# Fitting a minibinder to nicotinate-nucleotide adenylyltransferase

A surface that mixes nonpolar patches with charged and polar groups poses a chemical problem: a binder must cover the former without stripping water from the latter and leaving them unpaired. The site studied here, on nicotinate-nucleotide adenylyltransferase from Actinomycetota, was such a surface, built largely from loops and helices.

Target sequence: MRTAVYPGSFNPPTVAHLEISRAVKAHCHIDNIVWSVSQIALGKEGVTTPRFRDRLTVLEQVASDYEWLQVTVTNAQLLADIASGYDLLVMGADKWHQIHDPVFYDDDPVLRDEALSNLPQVAIAPREPFNAPADLVLPIPENLVSVSSTSARGGMTSMMLEPARRFDELSGAWTDPERYETWLTQEN

Starting 63-residue minibinder: MTEEEIATDPEYAYVMRRLARIVREGRPLSARQLAFLRRVGEEHLDALGLDPDDLEALREELA

In silico complex, binder last:
């Protein structure tokens, strides 16, 4: 049994997150995917809608449709710690560039190289404008490369997975923060 | 970079806590560390959930 971890905010979860997960299973000999969501203190209300509880509920609804998909919450802060105990780590090409920056390792490239050497096998979701080693990049359909949670929150709700789209229609959770705040004041 | 991206990626808060420790110890930040502090901290420092002593140290360094 081989398990990959896919860290992300999934805010909202999109058709690209699901297709990336399928590509990992198909091309990396992975049996199970864990979407790993960090629970950290958030700075400002209204910038990070929906509230964590509602986001987690939607993610669990997504996972219930796929026997190979699980959602977990972690307090780990660094990617190497999140990936500990998994056979493969999934990340976007933007995160790939981020983890090579020595600033995340006390500005010490030796510490960076050591931390990177401790990662399991890596699979990279393409993300413009970032490049990544071609042998690590997952083959996903070109029409999904531009799918993003940012675009979904901006109104492209067809990018959302169905449970997220339903909750957004009900509450405005991702596309209408003012409506979502009103929705929260009502008994649910 | 958006506040949502900052708020949901724990590595930013982790780095900022490390930078605050350097500043509170009276040591200078490297050029790369200072650039990170300016890029992320000038608009988003409050979104990181830092404790008050760390916030104060980083705000003074940015000033």
């Amino acid at each position: 049994m081989r398990t990959a971890v896919y860290p992300g905010s999934f805010n909202p979860p999109t058709v690209a997150h699901l297709e990336i997960s399928r590509a990992v299973k198909a091309h990396c000999h992975i049996d199970n995917i864990v979407w790993s969501v960090s629970q950290i203190a958030l700075g400002k209300e209204g910038v990070t809608t929906p509230r964590f509880r509602d986001r987690l509920t939607v993610l669990e609804q997504v996972a219930s449709d796929y026997e190979w998909l699980q959602v977990t919450v972690t307090n780990a802060q660094l990617l190497a710690d999140i990936a500990s105990g998994y056979d493969l780590l999934v990340m976007g090409a933007d995160k790939w560039h981020q983890i090579h920056d020595p600033v995340f390792y006390d500005d010490d490239p030796v510490l960076r190289d050591e931390a990177l050497s401790n990662l399991p096998q890596v699979a990279i979701a393409p993300r413009e404008p970032f490049n990544a080693p071609a042998d690590l990049v997952l083959p996903i359909p070109e029409n999904l490369v531009s799918v993003s949670s940012t675009s979904a929150r901006g109104g492209m709700t067809s990018m959302m997975l169905e449970p997220a789209r339903r909750f957004d229609e009900l509450s405005g959770a991702w596309t209408d923060p003012e409506r979502y705040e009103t929705w929260l004041t009502q008994e649910n | 970079m958006t506040e949502e991206e900052i708020a949901t990626d724990p590595e930013y808060a982790y780095v900022m806590r490390r930078l605050a420790r350097i500043v509170r110890e009276g040591r200078p930040l490297s050029a790369r560390q200072l650039a990170f502090l300016r890029r992320v901290g000038e608009e988003h420092l409050d979104a990181l959930g830092l404790d008050p002593d760390d916030l104060e140290a980083l705000r003074e360094e940015l000033a």

All structures and binding outcomes here came from computational prediction, and none was measured experimentally. Each design was made from, and compared with, the best one so far, called the working design. Residues belong to the binder unless marked as the target's.

## 1. E3F and Y14H

The design with E3F and Y14H was expected to be a much weaker binder, and neither edit was kept. E3 in helix 1 had rested against target V47, and Y14 in helix 2 against target Q77 and L78. The variant could not be placed reliably, so its contacts offered no explanation.

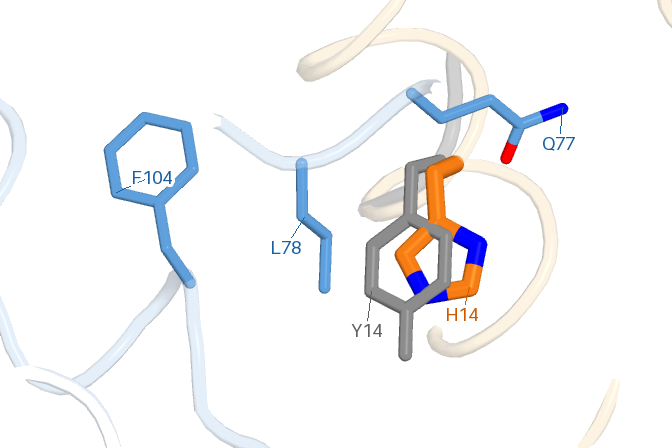
Y14H, laid onto the earlier design's pose, near target Q77, L78 and F104, with the old side chain gray, the new one orange and target residues blue. Dashes in these pictures mark polar contacts in a single prediction; the text counts only contacts that most of the models share.

## 2. T8E and E11Q

T8E and E11Q were predicted to improve binding greatly, giving a new working design. In helix 1, T8 had simply touched target S9, whereas the longer E8 hydrogen-bonded to target S9 and N11. In helix 2, Q11 stayed against target F104 but gave up E11's other contacts, including a salt bridge to target K95. The new hydrogen bonds may have helped, or a neutral amide may have been cheaper to bury beside nonpolar residues.

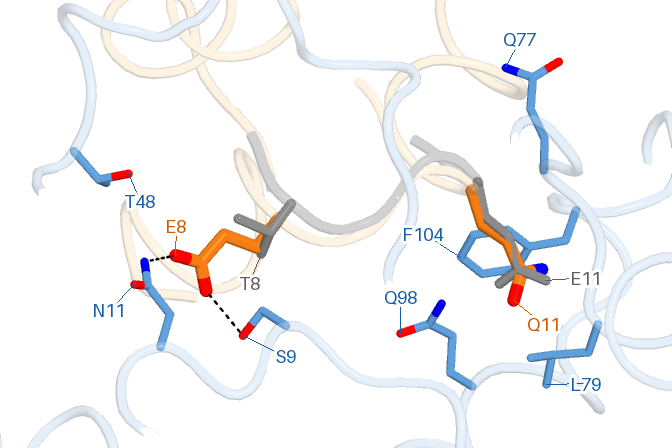
T8E and E11Q among target S9, N11, L79, Q98 and F104.

## 3. Y12F, S30T and A47V

With Y12F, S30T and A47V, the binder was predicted to bind more tightly, and all three were carried forward. F12 in helix 2 settled against target Q98, which tyrosine had only grazed. In the loops, T30 kept serine's hydrogen bond to target D107 while fitting more closely, and binder V47 met target V47 more fully than alanine had. Closer packing plausibly helped, though no single edit could be credited.

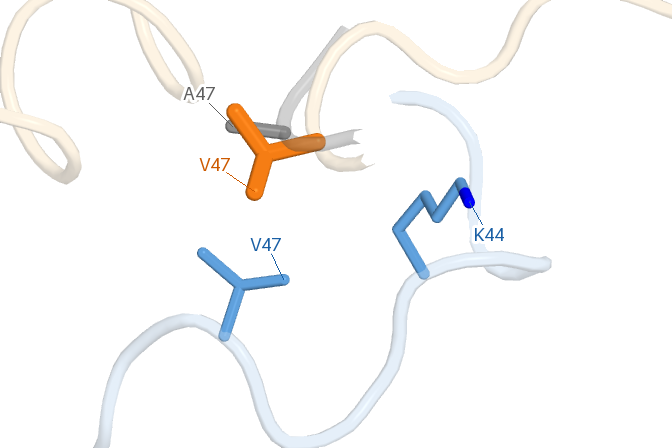
Binder A47V beside target K44 and V47.

## 4. R18F and Q33A

Combining R18F with Q33A was predicted to impair binding severely, so the working design stood. R18 in helix 2 had formed a salt bridge with target D106, and Q33 in helix 3 had lain against target D107. No dependable arrangement emerged, but nonpolar replacements probably made poor partners for this acidic loop.

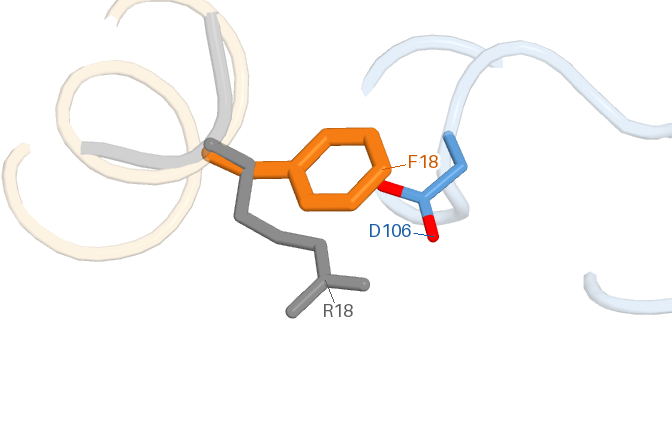
R18F, laid onto the earlier design's pose, beside target D106.

## 5. F12N and Q33M

The F12N and Q33M design was far inferior by the score and was dropped. N12 only brushed target Q98 and F104, losing the ring's close fit against the former. M33 retained glutamine's contact with target D107 and also reached target D106. The missing ring seemed the likelier cause, although contacts around binder V47 disappeared too.

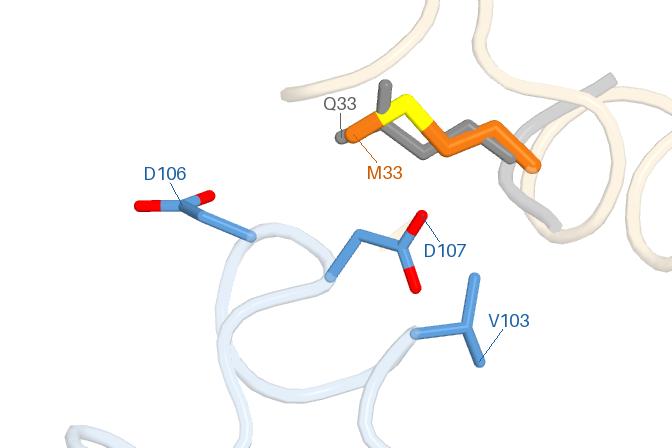
Q33M near target V103, D106 and D107.

## 6. Q33M and G49A

Q33M with G49A left predicted binding about the same, and neither was adopted. M33 again touched target D106 and D107, while loop position 49 merely skimmed the target before and after. Since methionine was tolerated here, F12N probably accounted for the decline in design 5.

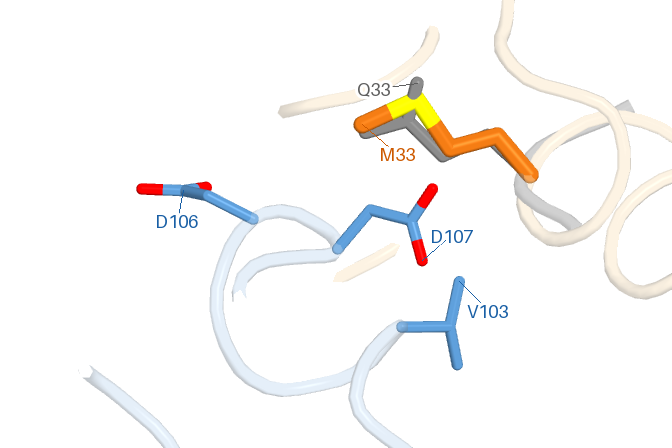
Q33M with target V103, D106 and D107 around it.

## 7. E8T and Q11L

E8T and Q11L produced little change by the score and were not retained. T8 lost the hydrogen bonds to target S9 and N11, though E4 picked up the latter. L11 kept contact with target F104 but not target L78. This suggested that removing the charge at position 11 had mattered in design 2, unless leucine was offsetting a loss at position 8.

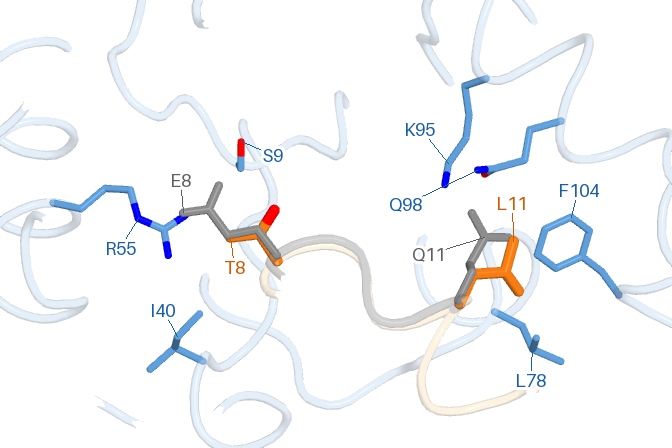
E8T and Q11L among target S9, L78, K95 and F104.

## 8. Q33H and F36M

The binder carrying Q33H and F36M was predicted to bind far more weakly and was set aside. H33 made only glancing contact with target D107, where glutamine had fitted closely. M36, also in helix 3, still touched target V103 and F104. A flexible chain may have covered that patch less well than a flat ring, but either edit could have been responsible.

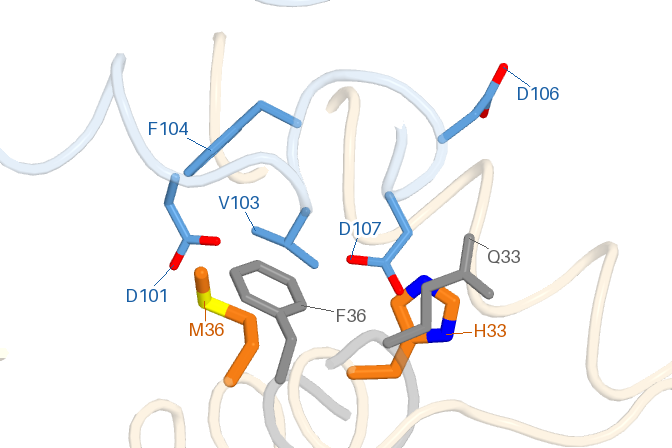
Q33H and F36M near target V103, F104 and D107.

## 9. A7F, R32K and V47A

Together, A7F, R32K and V47A were predicted to impair binding sharply, and none was kept. F7 in helix 1 found no lasting partner. K32 in helix 3 stayed beside target D107 but lost arginine's salt bridge, and binder A47 only grazed target V47. Losing both a charge pair and a nonpolar contact offered a plausible explanation.

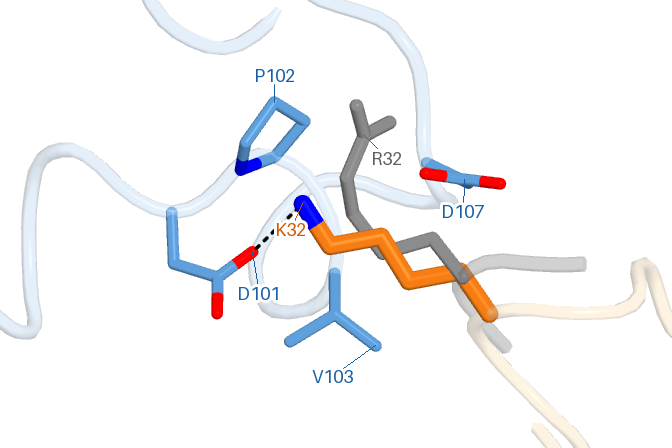
R32K beside target P102, V103 and D107.

## 10. E5F and R17P

E5F and R17P gave what was expected to be a much weaker binder, leaving the working design unchanged. E5 in helix 1 had hydrogen-bonded to target T150, while R17 had scarcely reached target Q77. The variant's placement was too uncertain to interpret. Proline lacks a backbone amide hydrogen, however, and may have disrupted helix 2.

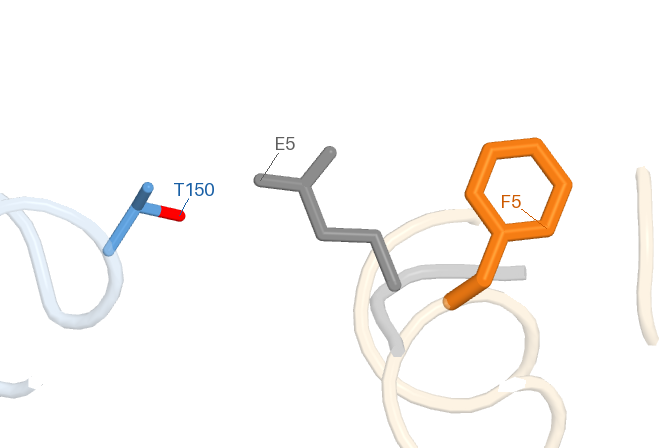
E5F, laid onto the earlier design's pose, near target T150.

## 11. E8D and Q11N

The E8D and Q11N design was inferior by the score and was not adopted. Each edit shortened a side chain by one carbon while preserving its functional group. D8 held on to target S9 and gained a salt bridge to target R55, but lost target N11. Binder N11 touched target F104 but no longer target L78. Asparagine may have offered less nonpolar surface there than glutamine or leucine.

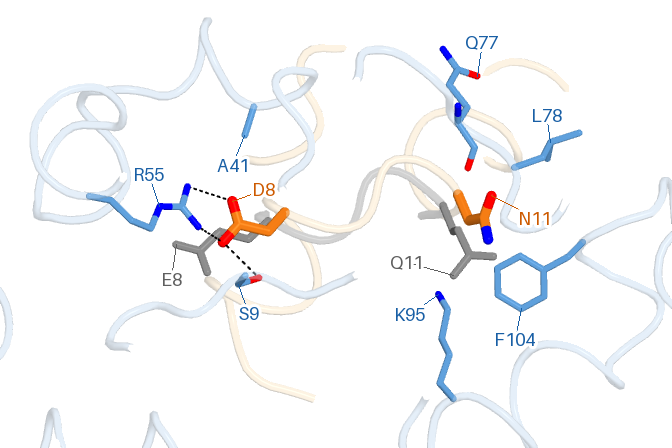
E8D and Q11N among target S9, R55, L78 and F104.

## 12. E5A and R17L

Predicted binding was essentially unchanged by E5A and R17L, which were not carried forward. A5 gave up the hydrogen bond to target T150, and L17 came to rest on target L42. Neither original side chain appeared essential, so design 10 probably suffered from what it introduced.

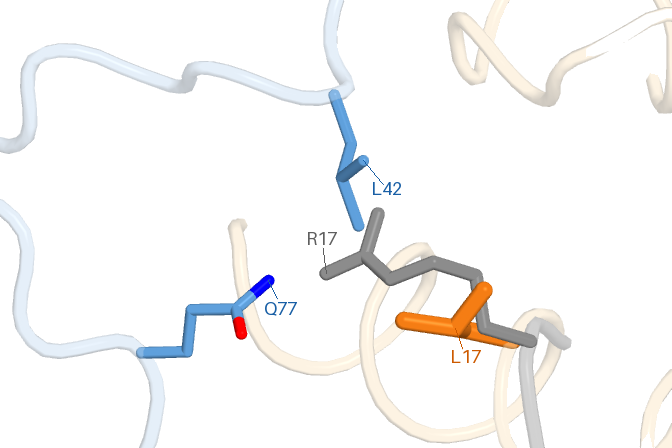
R17L with target L42 and Q77.

## 13. F12Y and F36I

With F12Y and F36I, the design was predicted to bind much more weakly and was discarded. Y12 leaned on target F104 instead of target Q98, while I36 still met target V103 and F104. Tyrosine had served at position 12 in earlier working designs, so suspicion fell on the loss of the ring at position 36. That agreed with design 8, though neither design isolated it.

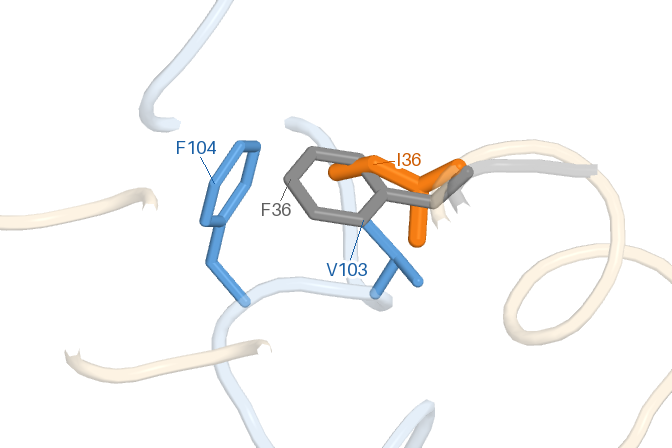
F36I beside target V103 and F104.

## 14. E3R and H44N

E3R and H44N made the binder superior by the score, and both entered the working design. R3 lay against target V47 as glutamate had, and loop position 44 had no persistent target contact in either form. Elsewhere, E5 lost its hydrogen bond to target T150. The contacts did not explain the gain.

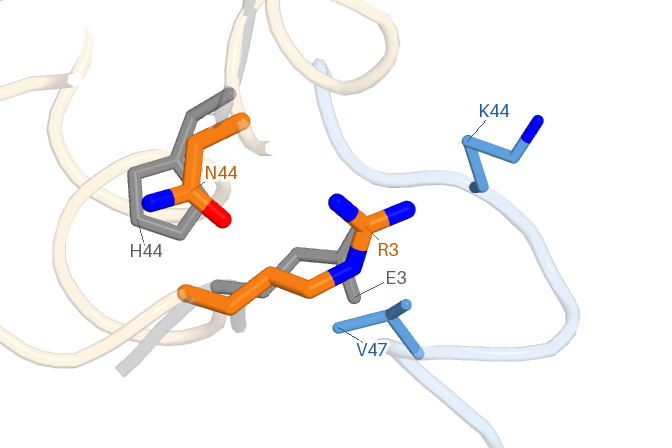
E3R and H44N shown with target K44 and V47.

## 15. Y14H and A63S

Y14H with A63S was about level by the score, so neither was kept. H14 maintained contact with target L78 but lost target Q77, which gained a hydrogen bond from R17. Terminal position 63 remained without a steady partner. Histidine's acceptance here pointed toward E3F as the trouble in design 1, although the surrounding sequence had since changed.

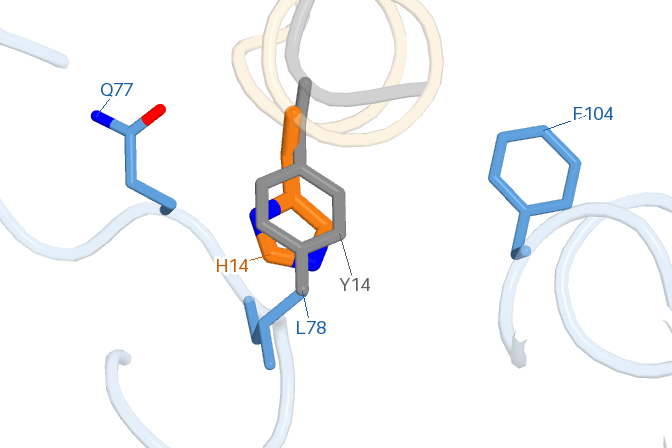
Y14H near target Q77, L78 and F104.

## 16. A7M and R18E

A7M and R18E were predicted to impair binding and were rejected. M7 reached target L42 and G46, where alanine had made no stable contact. E18, however, replaced the salt bridge to target D106 with a pair of nearby negative charges. That repulsion probably outweighed any benefit from the added packing.

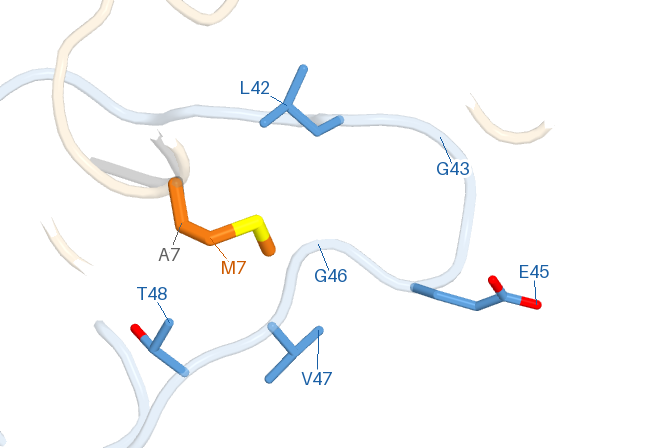
A7M among target L42, G46 and V47.

## 17. L45V and L48F

The design with L45V and L48F was expected to be a stronger binder and became the working design. Neither loop leucine had engaged the target consistently; V45 did not either, and F48 only brushed target G43 and K44. In helix 1, E5 regained its hydrogen bond to target T150, A7 replaced R3 against target V47, and E8 formed a salt bridge with target R153. The loop edits may therefore have acted indirectly, by adjusting how that helix sat.

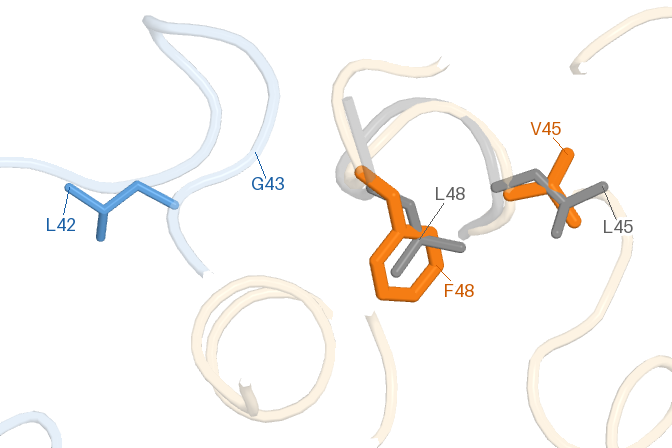
L45V and L48F shown with target L42 and G43.

## The final design and what the target favored

Design 17 was the best overall, with a confidently modelled interface, and was predicted to bind far more tightly than the start. It carried E3R, T8E, E11Q, Y12F, S30T, H44N, L45V, A47V and L48F.

Final sequence: MTREEIAEDPQFAYVMRRLARIVREGRPLTARQLAFLRRVGEENVDVFGLDPDDLEALREELA

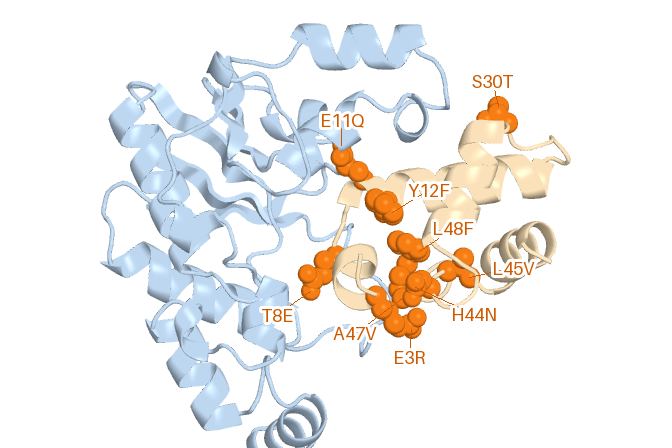
The whole final complex, with the target pale blue, the binder pale orange and side chains that differ from the start as orange spheres.

The predictions favored nonpolar cover around target V103 and F104, supplied by F12, V15 and F36, with phenylalanine the apparent preference at positions 12 and 36. Beside them, position 11 seemed to suit a neutral side chain such as glutamine or leucine, while P10 and Y14 lay against target Q77.

Around this center, they favored complementary polar groups: R18 for target D106, and R32 and the hydroxyl of T30 for target D107, with glutamine or methionine at position 33. D9, never edited, paired with target K95. E8 reached target S9, N11 and R153, though threonine was tolerated alongside L11. Valine at binder position 47 added a nonpolar contact with target V47.

Because edits always came in groups, these preferences remained inferences. The predictions argued against removing either central phenylalanine ring, replacing the arginines that faced the acidic loop, shortening positions 8 and 11 to aspartate and asparagine, or putting proline in the middle of helix 2.